The starting design was a 93-residue helical minibinder that rested mainly through its fourth helix on a thioesterase domain-containing protein from Actinomycetes.

Target sequence, possibly a single domain: MGGQVSRLWVCLWQSAAMNSIPDWALAVASPLDTKMGLDLTELSAERVVGSIPVEGNQQPFGLLHGGASGVLVETLGSMGALAYGYPDRAGVGVDLNVTHVRGVRSGRVTGTATAVHLGRTIVVYAVEIVDDEGRTTATGRLTCHMTALPGTTPTA

Starting binder: NNLDLSGLSAAEKFELLKEFFGLYVEAVKNGDEKARKKYLRLFLQVMKNFLKNIDDNFAALSKKEQHEFEKLVRYMYNAGKGDPELMKFMESQ

Binder Val73 and Tyr77 covered a hydrophobic helical face formed by target Trp9, Leu12, Trp13 and Ala16. Alongside them, binder His67, Lys71 and Arg74 gathered around target Asp39, and binder Asn78 reached the backbone of target Ile21.

All structures and effects here were computed rather than measured, by comparing how favorably the predicted interfaces were rated. Each mutant was made from the best design so far, called the parent. Residues are the binder's unless marked as the target's.

## Mutant 1

Lys64Arg + His67Glu + Met90Tyr changed a lysine salt-bridged to target Glu55, a histidine hydrogen-bonded to target Asp39 and Arg108, and a methionine lying on target Trp9 and Trp13. The predicted effect was strongly negative, and no reliable binding pose emerged. Repulsion between Glu67 and target Asp39 was a plausible cause, though the other substitutions may have contributed.

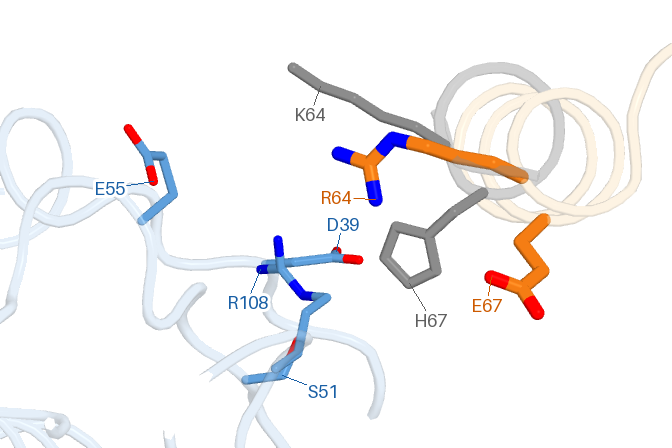
His67Glu and Lys64Arg near target Asp39, Glu55 and Arg108, with old side chains gray, new ones orange and target residues blue. Dashes in these pictures mark polar contacts in a single prediction; the text counts only contacts that most of the models share.

## Mutant 2

In Val73Leu + Asn78Ser, the valine had touched target Trp9, Leu12 and Trp13, while the asparagine had bonded to the target's Ile21 backbone and touched its Leu26. This mutant came out far ahead in the prediction and became the parent.

Leu73 sat against target Trp9 and Leu12. Ser78 kept the asparagine's contacts and also nestled against target Ile21. Tyr75 and Lys81 gained hydrogen bonds to the target backbone at Leu40 and Ile21, respectively. A longer aliphatic side chain and a shorter polar one may together have seated the helix better.

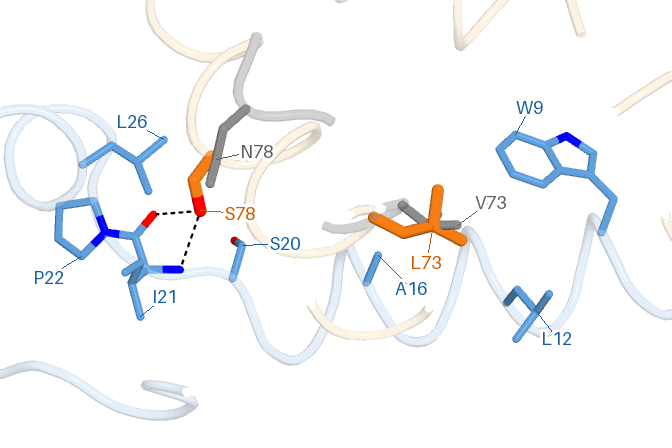
Val73Leu and Asn78Ser with target Trp9, Leu12, Ile21 and Leu26.

## Mutant 3

Phe43Tyr + Leu73Val + Ala79Met altered a noncontacting phenylalanine, the leucine on target Trp9 and Leu12, and an alanine grazing target Asp23 and Leu26. Predicted binding was essentially unchanged, so the parent stayed. Val73 kept both partners, and Met79 reached target Leu26 as Ser78 lost it. The tolerance for valine hinted that serine had mattered more in mutant 2.

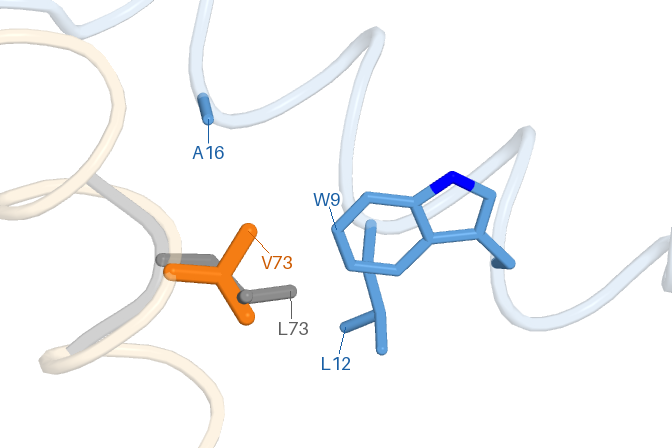
Leu73Val beside target Trp9, Leu12 and Ala16.

## Mutant 4

Asn1Ser + Leu61Phe replaced two loop residues with no lasting target contact. The mutant was predicted to bind more tightly, and both substitutions were carried forward. Neither new residue engaged the target, and Phe69 lost its contact with target Leu12, so the contacts did not explain the gain.

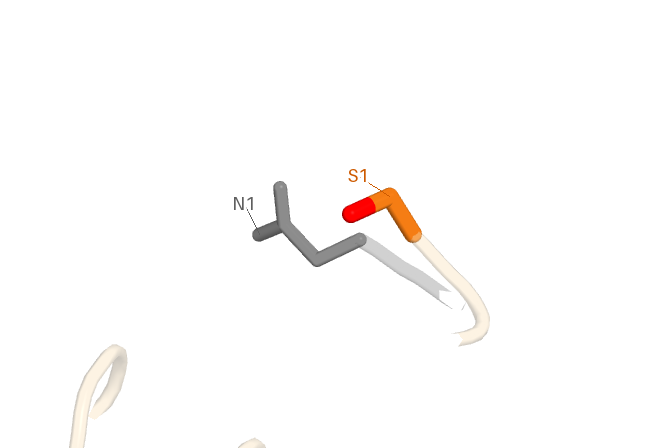
Asn1Ser, with no target residue close enough to draw.

## Mutant 5

Leu17Ile + His67Arg changed a leucine outside the interface and the histidine that bonded to target Asp39 and leaned on target Arg108. It fell far behind in the prediction. Arg67 lost the hydrogen bond and put a positive charge beside target Arg108, making repulsion a likely reason.

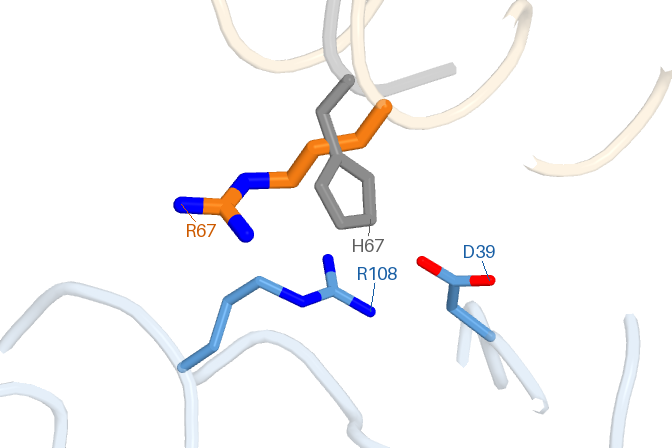
His67Arg next to target Asp39 and Arg108.

## Mutant 6

Lys71Met + Leu73Phe replaced a lysine that bonded to the target's Leu38 backbone and lay against its Asp39, plus the leucine on target Trp9 and Leu12. Predicted binding was much weaker, with no dependable placement of the binder. Methionine could not supply the lysine's hydrogen bond, and phenylalanine may have crowded the target helix.

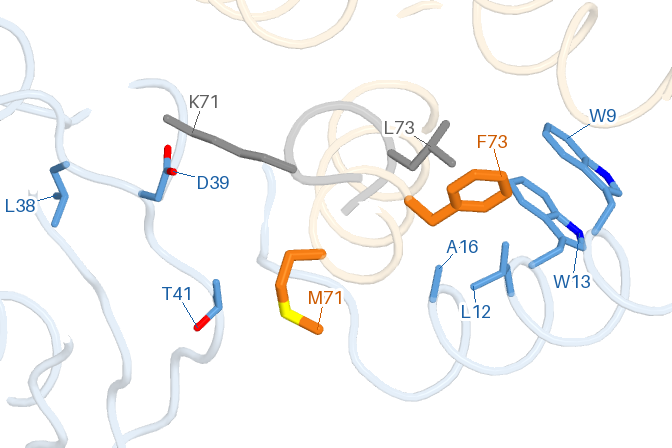
Lys71Met and Leu73Phe with target Trp9, Leu12, Leu38 and Asp39.

## Mutant 7

Val25Trp + Leu73Phe enlarged a valine that brushed target Leu26 and, again, the leucine on target Trp9 and Leu12. The predicted effect was large and negative. Trp25 lay on target Leu26 and Phe73 added target Trp13 and Ala16, but Phe58, Tyr75 and Met90 each lost an interaction. The extra bulk may have displaced other parts of the interface.

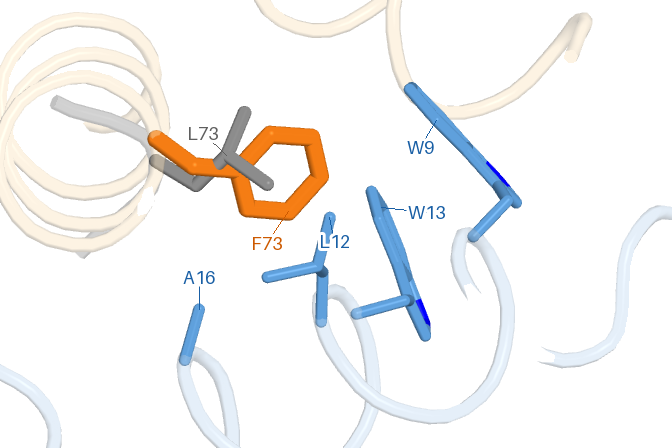
Leu73Phe against target Trp9, Leu12, Trp13 and Ala16.

## Mutant 8

Lys29Val + Ser78Ile swapped a lysine resting on target Ala27 and the serine bonded to target Ile21. The mutant came out behind in the prediction. Val29 kept its contact, and Ile78 touched target Ile21, Asp23 and Leu26 without the backbone hydrogen bond. Tyr75 and Lys81 also lost hydrogen bonds, suggesting that hydrophobic contact was a poor replacement for the small hydroxyl group.

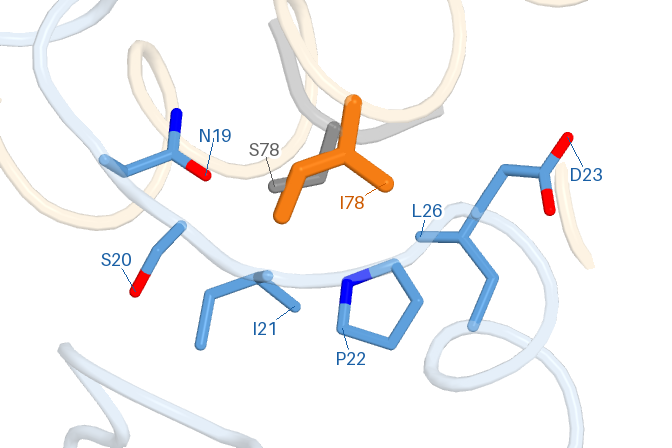
Ser78Ile near target Ile21, Asp23 and Leu26.

## Mutant 9

Ser1Asn + Ala79Met reverted the noncontacting first residue and lengthened the alanine at the edge of target Asp23 and Leu26. It was predicted to bind more weakly. Met79 again took over target Leu26 from Ser78, but that exchange had accompanied no net change in mutant 3, leaving the cause unclear.

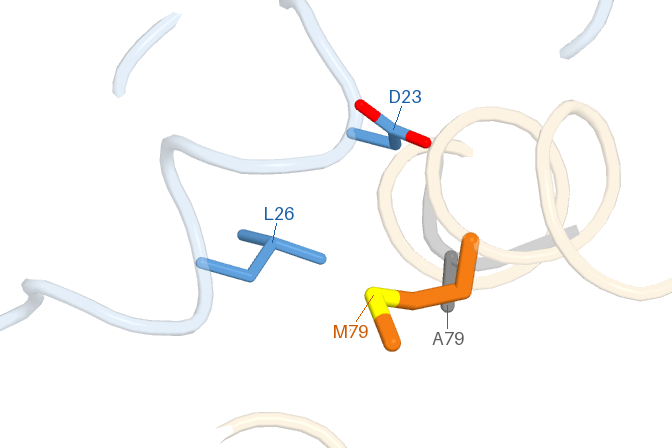
Ala79Met beside target Asp23 and Leu26.

## Mutant 10

Phe14Leu + Lys18Gln + Leu44Met involved residues in the first two helices, none in steady contact with the target. The predicted effect was positive, and this became the parent. The new side chains also stayed off the target, yet Leu73 now touched target Trp13 and Glu91 hydrogen-bonded to it. Repacking within the binder may have adjusted its binding face.

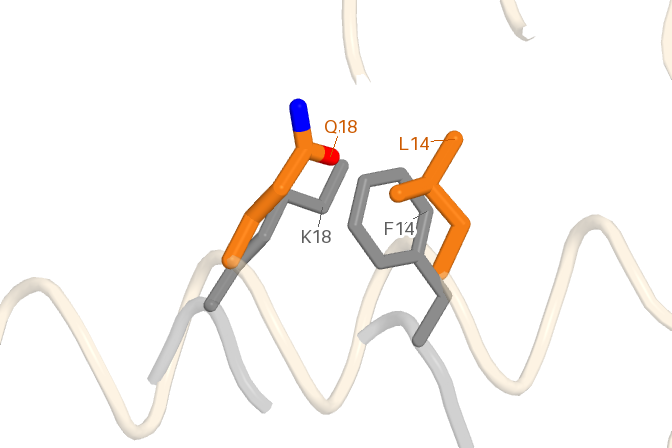
Phe14Leu and Lys18Gln, with no target residue near enough to show.

## Mutant 11

Asp55Glu + Leu73Val changed an aspartate bonded to target Ser6 and the leucine on target Trp9, Leu12 and Trp13. The prediction put it about level with the parent, which was retained. Glu55 kept the bond and added target Leu8, while Val73 lacked the contact with target Leu12. Gains and losses seemed to cancel.

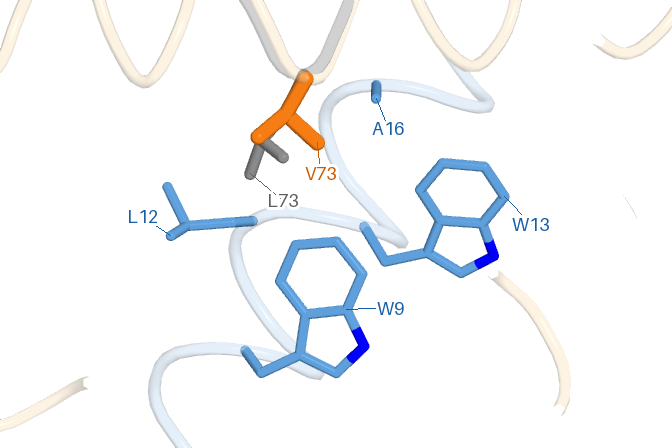
Leu73Val with target Trp9, Leu12, Trp13 and Ala16.

## Mutant 12

Asp55His + Leu73Phe revisited the same partners of target Ser6 and the hydrophobic face. Much weaker binding was predicted. His55 lost the hydrogen bond and only skimmed target Leu8. Phe73 reached target Ala16 while Phe58 and Met90 lost contacts, as in mutant 7, again suggesting crowding.

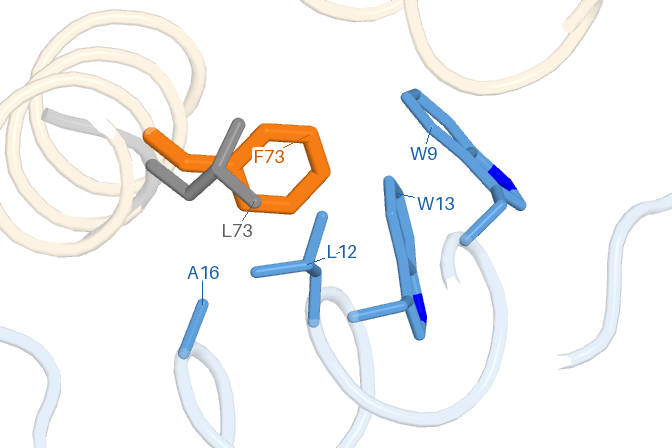
Leu73Phe among target Trp9, Leu12, Trp13 and Ala16.

## Mutant 13

Phe69Ile + Tyr77Phe altered one ring on target Leu12 and another spanning target Trp13, Ala16, Ala17 and Ser20. It came out far behind in the prediction. Phe77 kept the tyrosine's partners, whereas Ile69 and its neighbor Glu70 lost target Leu12. Poorer coverage of that leucine was a likely cost, although the missing tyrosine hydroxyl could also have mattered.

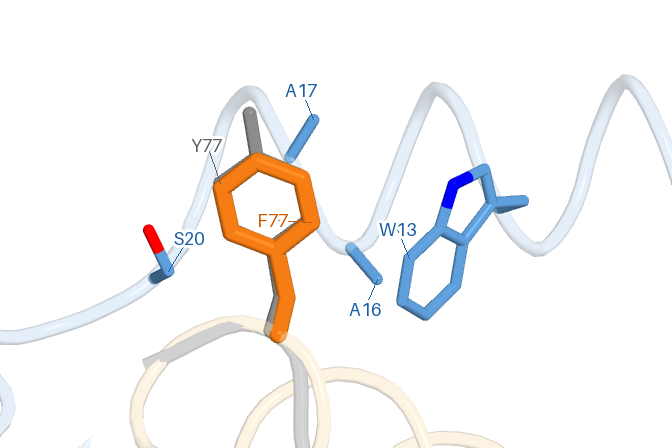
Tyr77Phe over target Trp13, Ala16, Ala17 and Ser20.

## Mutant 14

Val28Thr + His67Lys replaced a noncontacting valine and the histidine bridging target Asp39 and Arg108. The predicted effect was negative. Lys67 held neither partner. Histidine, able both to donate and to accept hydrogen bonds while neutral, probably suited this oppositely charged pair better than a charged side chain did.

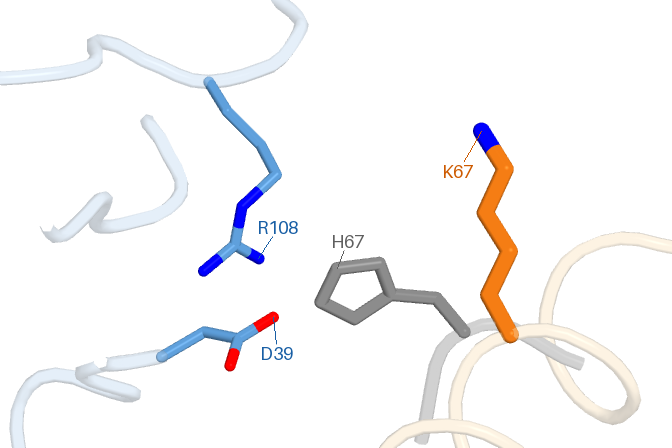
His67Lys near target Asp39 and Arg108.

## Mutant 15

Leu73Trp + Ser78Lys + Gln93Val changed the leucine on the hydrophobic face, the serine at target Ile21 and Leu26, and a glutamine on target Trp9. The mutant was predicted to bind far more weakly and could not be placed with confidence. Large side chains at two closely fitted positions may have prevented the helix from seating.

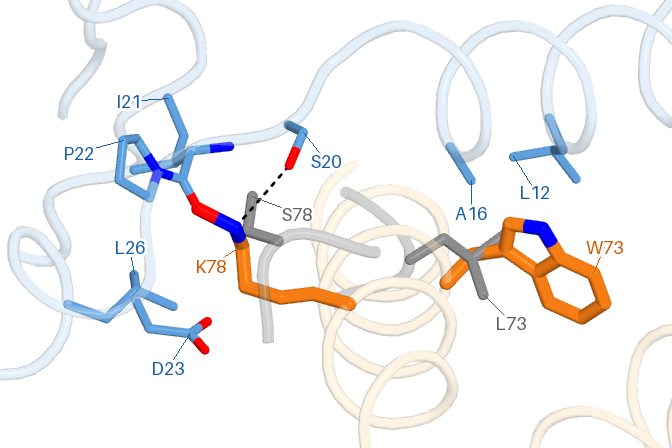
Leu73Trp and Ser78Lys with target Leu12, Ala16, Ile21 and Leu26.

## Mutant 16

Leu73Trp + Tyr77Ser + Ser78Leu replaced the same leucine and serine, along with the tyrosine stretching from target Trp13 to Ser20. The predicted effect was again strongly negative, with no trustworthy pose. Added bulk, a missing aromatic ring and removal of the Ser78 hydroxyl could each have contributed.

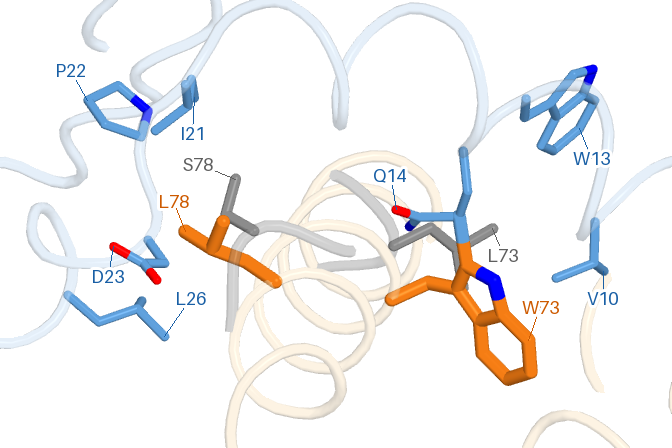
Leu73Trp and Ser78Leu near target Trp13, Ile21 and Leu26.

## Mutant 17

Phe58Tyr + Arg74Asn changed a ring on target Leu8 and Leu12, and an arginine that lay along target Ala16 and Asn19 while salt-bridging target Asp39. The prediction left it far behind the parent. Tyr58 kept its contacts, but Asn74 hardly reached the target, and Tyr75, Lys81 and Glu91 lost hydrogen bonds. Losing arginine's reach and charge seemed the likelier cause.

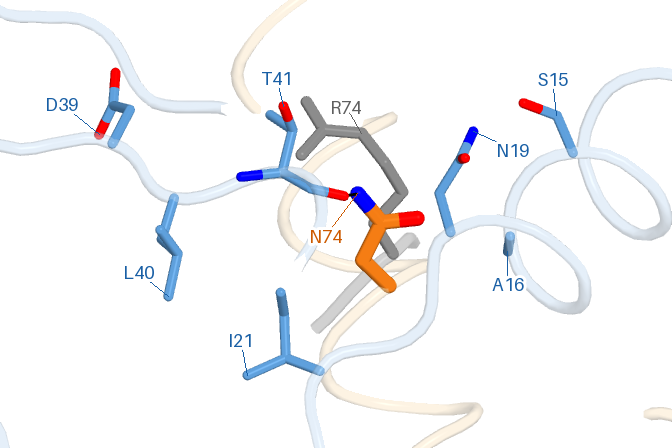
Arg74Asn with target Ala16, Asn19 and Asp39.

## What the predictions favored

Mutant 10 was the best design overall, predicted to bind far more tightly than the start. It carried Asn1Ser + Phe14Leu + Lys18Gln + Leu44Met + Leu61Phe + Val73Leu + Asn78Ser.

Final binder: SNLDLSGLSAAEKLELLQEFFGLYVEAVKNGDEKARKKYLRLFMQVMKNFLKNIDDNFAAFSKKEQHEFEKLLRYMYSAGKGDPELMKFMESQ

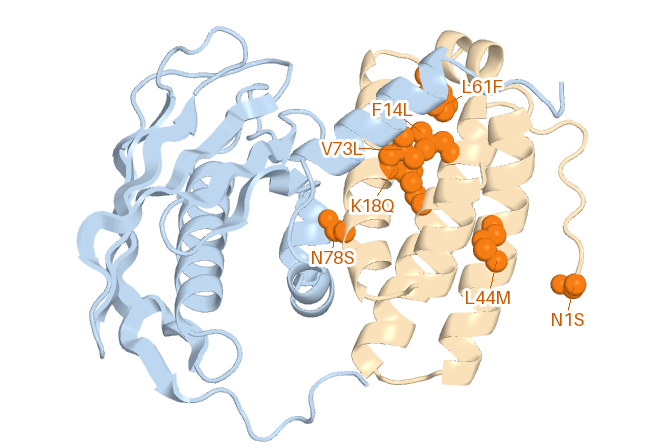
The final complex, with the target pale blue, the binder pale orange and side chains that differ from the start as orange spheres.

On the target's hydrophobic helix, the predictions favored a modest aliphatic side chain, leucine or valine, at binder position 73, surrounded by aromatic rings at 58, 69 and 77 and by Met90. Around target Asp39, they favored keeping His67 as a bridge to target Arg108, Lys71 as a donor to the target backbone and Arg74 as a long salt-bridging partner. Position 78 did best with a small polar residue that could bond to the backbone of target Ile21.

The things to avoid, all judged from combined substitutions, were aromatic bulk at 73, charged replacements at 67, large side chains at 78, loss of the ring at 69 and a short neutral residue at 74.